Designing a minibinder for a PilZ domain-containing protein

Our target was a PilZ domain-containing protein from Myxococcia.

Target sequence: MPIRKEKWTLLQVPVTLEASRATHRLASIFVSPGGVFVPGSLVLEAGQPVVVRFAVDGRAIVAHTEVRRALSLDEAAARGVDPSTAGVELRLVRMEGDGSQVLAEHIRKVIMESGGPDG

Starting binder: SEEEAARRIVRRLLREGVSAEEILRAIEEELPGLPLSREQKREMAEMALRMMEFIALSLGMDPGRARDEPGAEEFARDSARYIRALILYYRRRQ

In silico complex, binder last:
Amino acid sequence: MPIRKEKWTLLQVPVTLEASRATHRLASIFVSPGGVFVPGSLVLEAGQPVVVRFAVDGRAIVAHTEVRRALSLDEAAARGVDPSTAGVELRLVRMEGDGSQVLAEHIRKVIMESGGPDG
Amino acid sequence: SEEEAARRIVRRLLREGVSAEEILRAIEEELPGLPLSREQKREMAEMALRMMEFIALSLGMDPGRARDEPGAEEFARDSARYIRALILYYRRRQ
């Protein structure tokens, strides 16, 4: 298993991504202490601000992010890059309130329940 | 072609069920020209399972029942695209 897959924790919760041109609703995302990863074919441009909203343990999370990079599945295939890295990576800029602590505790709990960071 | 093989794999999985075991079996039987180690086949199957589960969740579907739900065509198409990308990835690692 590629080491990079161990960086992300799957959150299976309703998520909204508020970008300048559209709001995207998702049923899950991948998270880390420093960011968000959305696999798939979302079309976002590097540097674009994105507000990410979801809830964990009944607590609202509002993360202000920006697109760090975007790689389409077609681009990954053409370049021979690991397809699990295809998607949009959002860099955390600022978390509202105590969201960072709330999310970190939830990630820690998910890791403990799964026997490790391996999803 | 990799695209045709990926479609065959997905159609098979929709028929037999989306699981790590069924994906591994499909990789072994549908990709005989791809010389993967047993570990690589297991890795590929796990990556495919995770992505197919994610695609199903993104479409509001249960991957075990995707064949019978609205959006089954989109699920199959997106899953095949990802599996094709995996085939290409492992082929280049030979």

Every structure and outcome here was a prediction, with no binding measurement behind it.

We began with the starting binder as the parent. The edits p.Arg81Ile and p.Arg92Glu together ranked far lower. Binder Arg92 had hydrogen-bonded to the backbone of target Ala77, Ala78 and Arg79, and glutamate cannot donate such bonds. That may explain why no reliable complex emerged, although neither edit was tested alone.

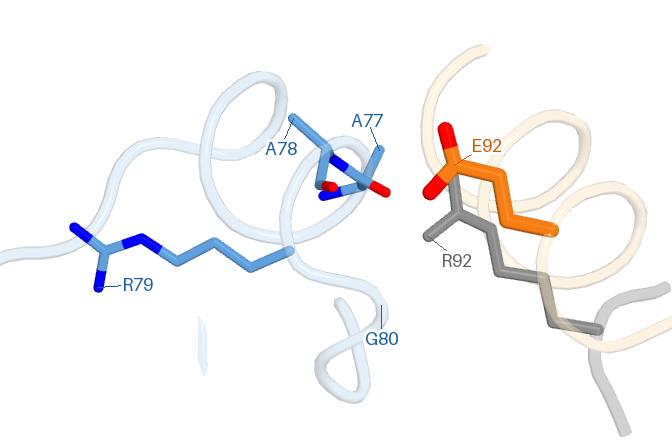
The edit p.Arg92Glu beside target Ala77 to Gly80, with the old side chain gray, the new one orange and the target residues blue. Only one of the repeated predictions is pictured each time, with dashes for its possible hydrogen bonds; the text goes by what most predictions agree on, which may be fewer bonds.

On its own, p.Tyr89Leu was expected to hurt badly. Tyr89, in the binder's fourth helix, had rested against target Val81, Asp82 and Pro83, and the mutant could not be placed with confidence. This parent apparently depended on the broad ring there.

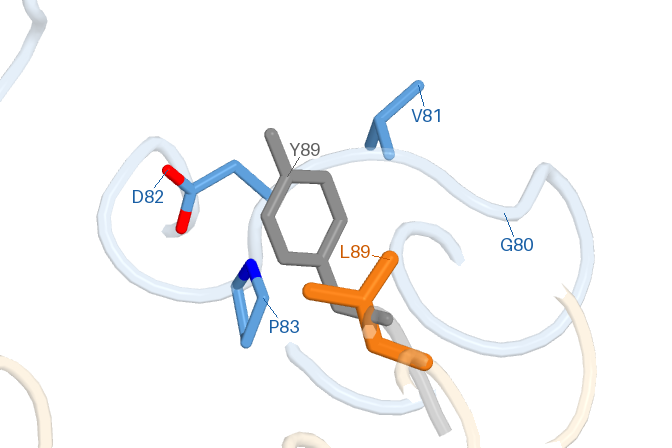
The edit p.Tyr89Leu beside target Gly80 to Pro83.

Pairing p.Ala85Phe with p.Tyr89His also ranked far lower, leaving the binding mode uncertain. The binder's small Ala85 had fitted against target Leu73 and Pro83. Phenylalanine may have crowded that spot, or the more polar histidine may have replaced tyrosine poorly.

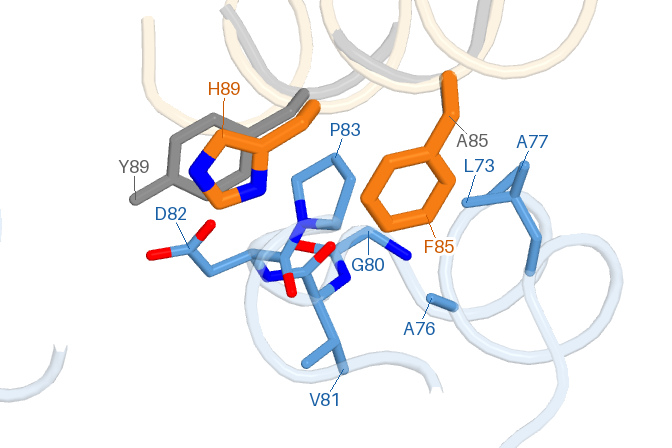
The edits p.Ala85Phe and p.Tyr89His, overlaid on the parent's pose near target Leu73, Val81 and Pro83.

A mutant with p.Arg50Tyr, p.Leu57Phe and p.Arg92Gln was expected to be a much weaker binder. In the parent, Arg50 had grazed target Phe30, Leu57 had met target Gln12, and Arg92 had bonded to the target backbone. With no dependable new pose, the blame could not be divided.

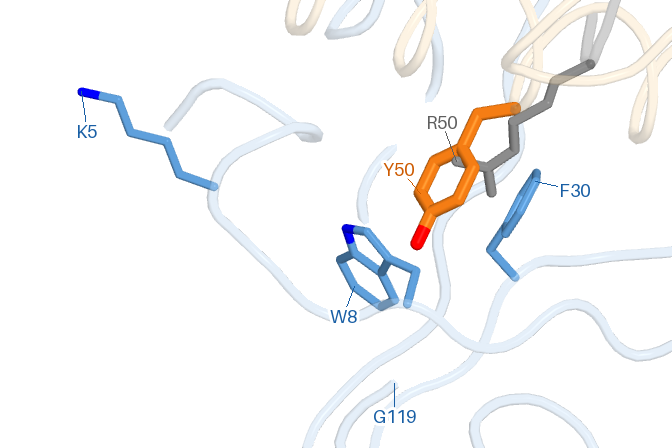
The edit p.Arg50Tyr near target Lys5, Trp8 and Phe30.

Next, p.Tyr82Val with p.Tyr89Asp ranked far below the parent and gave no convincing complex. Both binder tyrosines had leaned on target Pro83. Aromatic rings pack well against proline, so removing both plausibly stripped away that support.

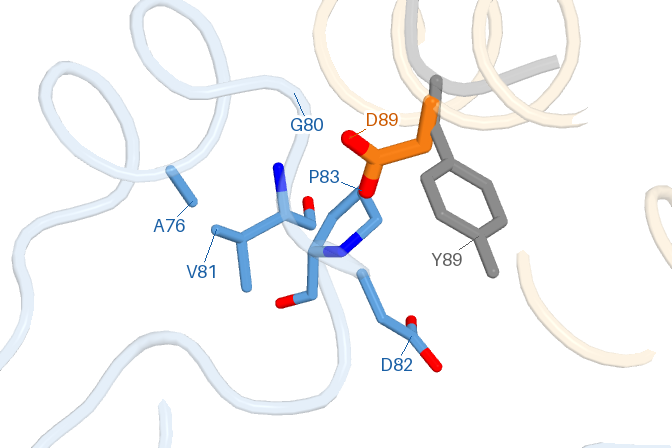
The edit p.Tyr89Asp, overlaid on the parent's pose near target Gly80 to Pro83.

Combining p.Arg42Glu, p.Met47Lys and p.Tyr89Arg was expected to hurt greatly. Binder Arg42 had made no lasting contact, and Met47 had only brushed target Pro2, Asp82 and Ser84. Trading the well-packed Tyr89 ring for a charge was the natural suspect, but no trustworthy pose confirmed it.

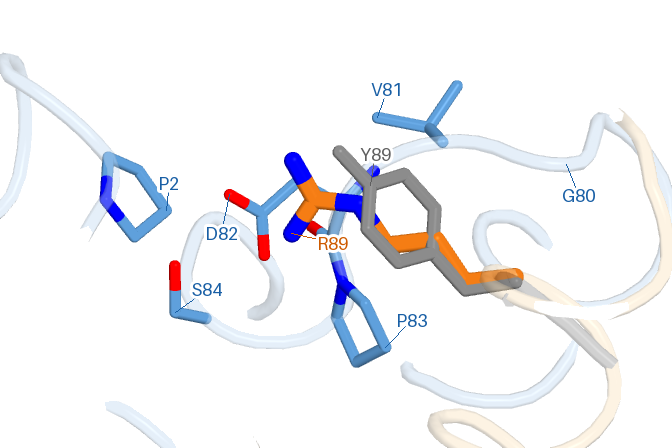
The edit p.Tyr89Arg, overlaid on the parent's pose near target Gly80 to Ser84.

The mutant carrying p.Leu86Tyr, p.Leu88Glu and p.Tyr89Asp ranked far lower too, with its placement unresolved. Binder Leu86 had sat against target Pro83, and binder Leu88 had skimmed target Ala77. Two new acids probably suited this largely nonpolar patch poorly, especially near target Asp82.

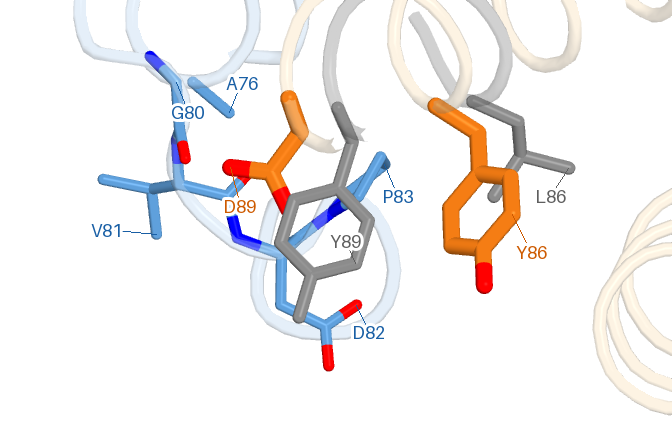
The edits p.Leu86Tyr and p.Tyr89Asp, overlaid on the parent's pose near target Gly80 to Pro83.

With p.Ala85Ile alone, the design was expected to be a much weaker binder. Alanine's methyl group had nestled against target Leu73 and Pro83, whereas isoleucine yielded no reliable fit. There seemed to be little room for a larger, branched side chain.

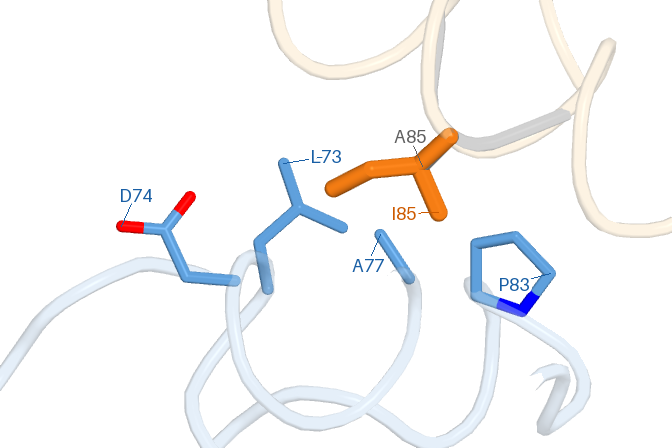
The edit p.Ala85Ile, overlaid on the parent's pose near target Leu73, Ala77 and Pro83.

Then came p.Arg50Gln, p.Ser58Ile and p.Tyr89Asp, which ranked far lower. Binder Arg50 and Ser58 had made only glancing contact with target Phe30 and Ala27, respectively. Losing the binder's Tyr89 packing may have mattered more, though the new complex was too uncertain to tell.

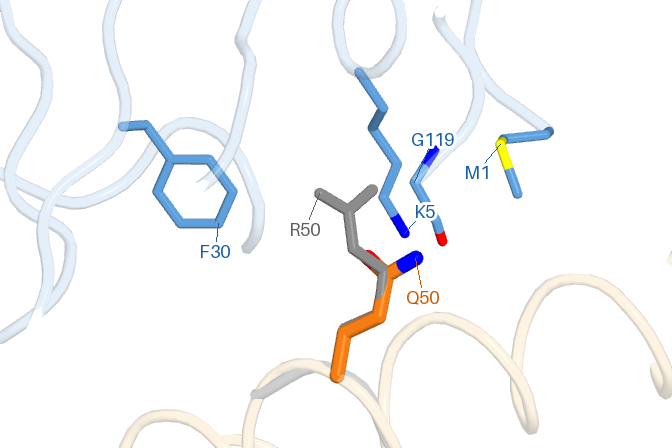
The edit p.Arg50Gln, overlaid on the parent's pose near target Met1, Lys5 and Phe30.

Together, p.Met51Trp, p.Arg81Val and p.Tyr89Gln were expected to hurt severely, and no credible pose appeared. Binder Met51 had lain against target Pro39, while binder Arg81 had hardly reached target Ser41, Leu73 and Asp74. Tryptophan's bulk or the missing tyrosine ring could have been responsible.

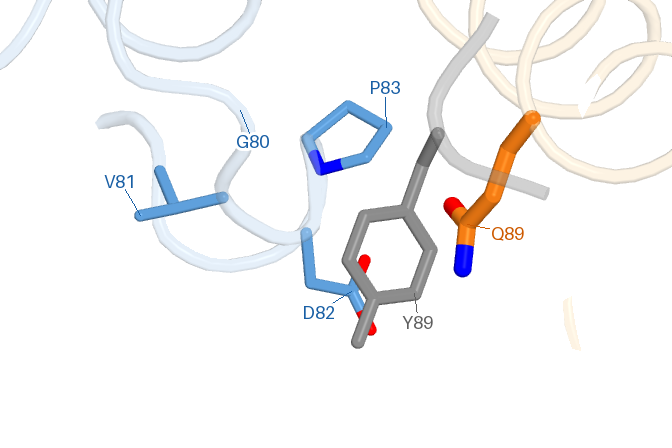
The edit p.Tyr89Gln beside target Gly80 to Pro83.

A mutant with p.Arg50Gly, p.Ser58Asp and p.Tyr82Leu ranked lower, so the starting design remained the parent. Binder Leu82 met target Leu73 instead of Pro83, binder Gly50 had no steady partner, and binder Asp58 grazed target Leu26. Binder Met51 also left target Pro39 for Pro83 and Ser84, suggesting a less favorable seating.

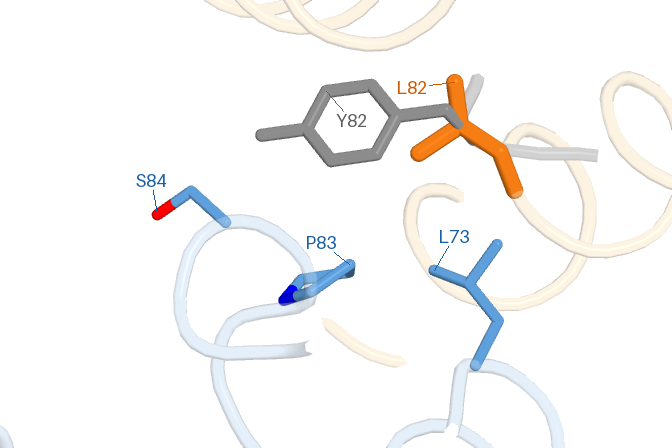
The edit p.Tyr82Leu near target Leu73, Pro83 and Ser84.

The single edit p.Met51Tyr, in the third helix, ranked higher, and this mutant became the parent. Methionine had pressed against target Pro39, yet tyrosine only brushed Pro39, Gly40 and Leu73, so its own contacts did not explain the gain. Meanwhile, binder Ala85 moved from target Leu73 to Ala77, which binder Leu88 now also engaged. Perhaps the ring helped by reseating the neighboring helix.

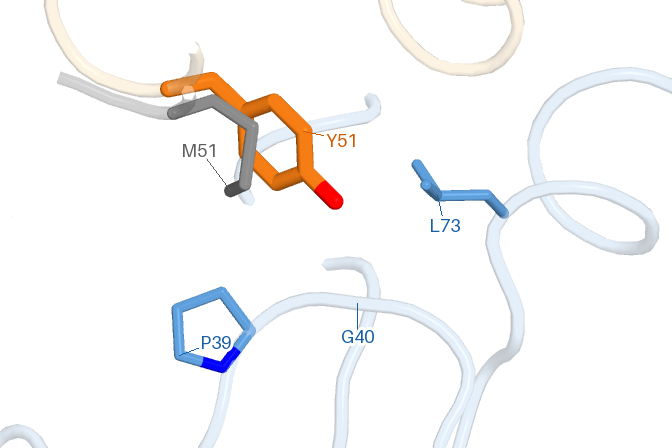
The edit p.Met51Tyr near target Pro39, Gly40 and Leu73.

Adding p.Phe54Tyr, p.Ser58Gln and p.Tyr89Leu was expected to make a stronger binder, and all three were kept. Binder Tyr54 preserved the ring's contacts with target Leu10, Phe30 and Pro39. In this parent, Ser58 had hydrogen-bonded to target Ser28. The longer glutamine kept that bond and also bonded to the backbone of target Ala27 and Ser28, a plausible though unisolated source of the gain. Binder Leu57 gained packing against target Ser28, and binder Tyr82 a hydrogen bond to the backbone of target Ser84.

Binder Leu89 still covered target Val81 and Asp82 but gave up Gly80 and Pro83. The same edit had ranked far lower in the starting design, so the added contacts elsewhere may have made the ring dispensable.

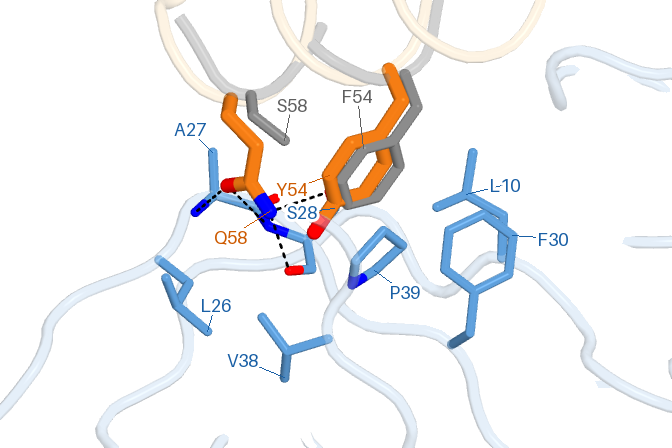
The edits p.Phe54Tyr and p.Ser58Gln near target Leu10, Ala27, Ser28, Phe30 and Pro39.

The pair p.Glu4Arg and p.Asp78Glu was expected to help, and both were carried forward. Binder Asp78 had scarcely reached target Ser41 and Leu73, whereas glutamate, one carbon longer, hydrogen-bonded to Ser41. Binder Arg81 also settled against target Leu73. Binder position 4 had no steady contact before or after, making the extra reach the likelier explanation, though an unproven one.

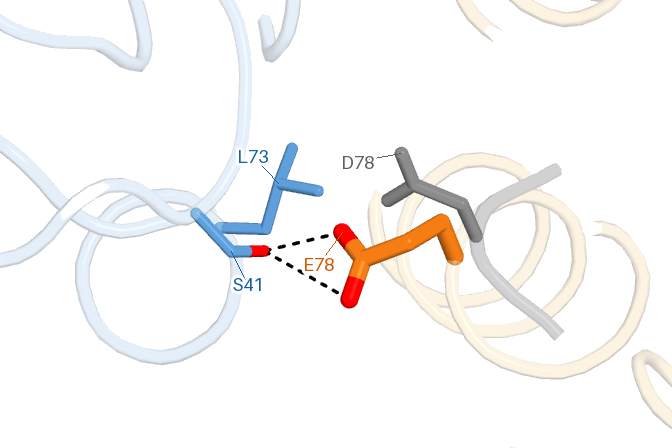
The edit p.Asp78Glu near target Ser41 and Leu73.

With p.Glu53Arg and p.Leu88Arg, the mutant ranked about level with the parent and was not kept. Binder position 53 stayed out of the interface, and Arg88 lay against target Ala77 as leucine had. A new salt bridge between binder Arg81 and target Asp74 brought no evident benefit, perhaps because water competes for such charges.

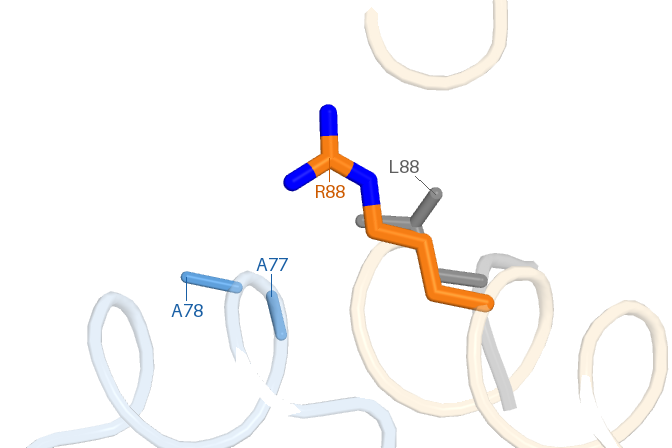
The edit p.Leu88Arg near target Ala77 and Ala78.

The combination of p.Tyr82Asp and p.Leu89Ala ranked far lower and was dropped. Binder Tyr82 had covered target Leu73, Pro83 and Ser84, and binder Leu89 had covered target Val81 and Asp82. No reliable complex remained, probably because so much nonpolar surface was removed.

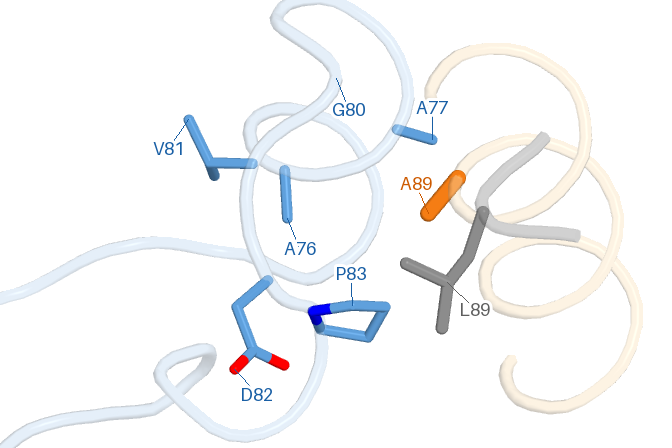
The edit p.Leu89Ala near target Val81, Asp82 and Pro83.

The best design overall therefore carried p.Glu4Arg, p.Met51Tyr, p.Phe54Tyr, p.Ser58Gln, p.Asp78Glu and p.Tyr89Leu. It ranked far higher than the start, with a confidently predicted interface.

Final binder: SEERAARRIVRRLLREGVSAEEILRAIEEELPGLPLSREQKREMAEMALRYMEYIALQLGMDPGRARDEPGAEEFARESARYIRALILLYRRRQ

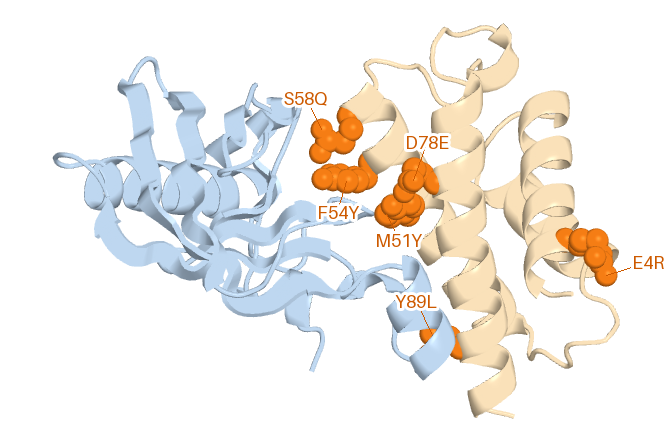
The final complex, with the target pale blue, the binder pale orange and the side chains that differ from the start as orange spheres.

So what did this target want? On the binder's third helix, the predictions favored tyrosine at 51 beside target Gly40 and Leu73, an aromatic ring at 54 against target Phe30 and Pro39, and leucine at 57 against target Gln12 and Ser28. They also favored designs whose polar side chains were long enough to reach target loops, with binder Gln58 bonding to target Ala27 and Ser28, and binder Glu78 to target Ser41.

Along the fourth helix, the favored design covered target Leu73, Ala77 and Val81 to Ser84 using binder Arg81, Tyr82, a small Ala85 and leucines at 86, 88 and 89, while Arg92 donated a hydrogen bond to the target backbone. The predictions argued against bulk at 85, and against leucine at 89 without support elsewhere. More tentatively, since those edits came in groups, they discouraged losing the ring at 82, replacing the arginine at 92, or putting a charged, strongly polar or tiny side chain at 89.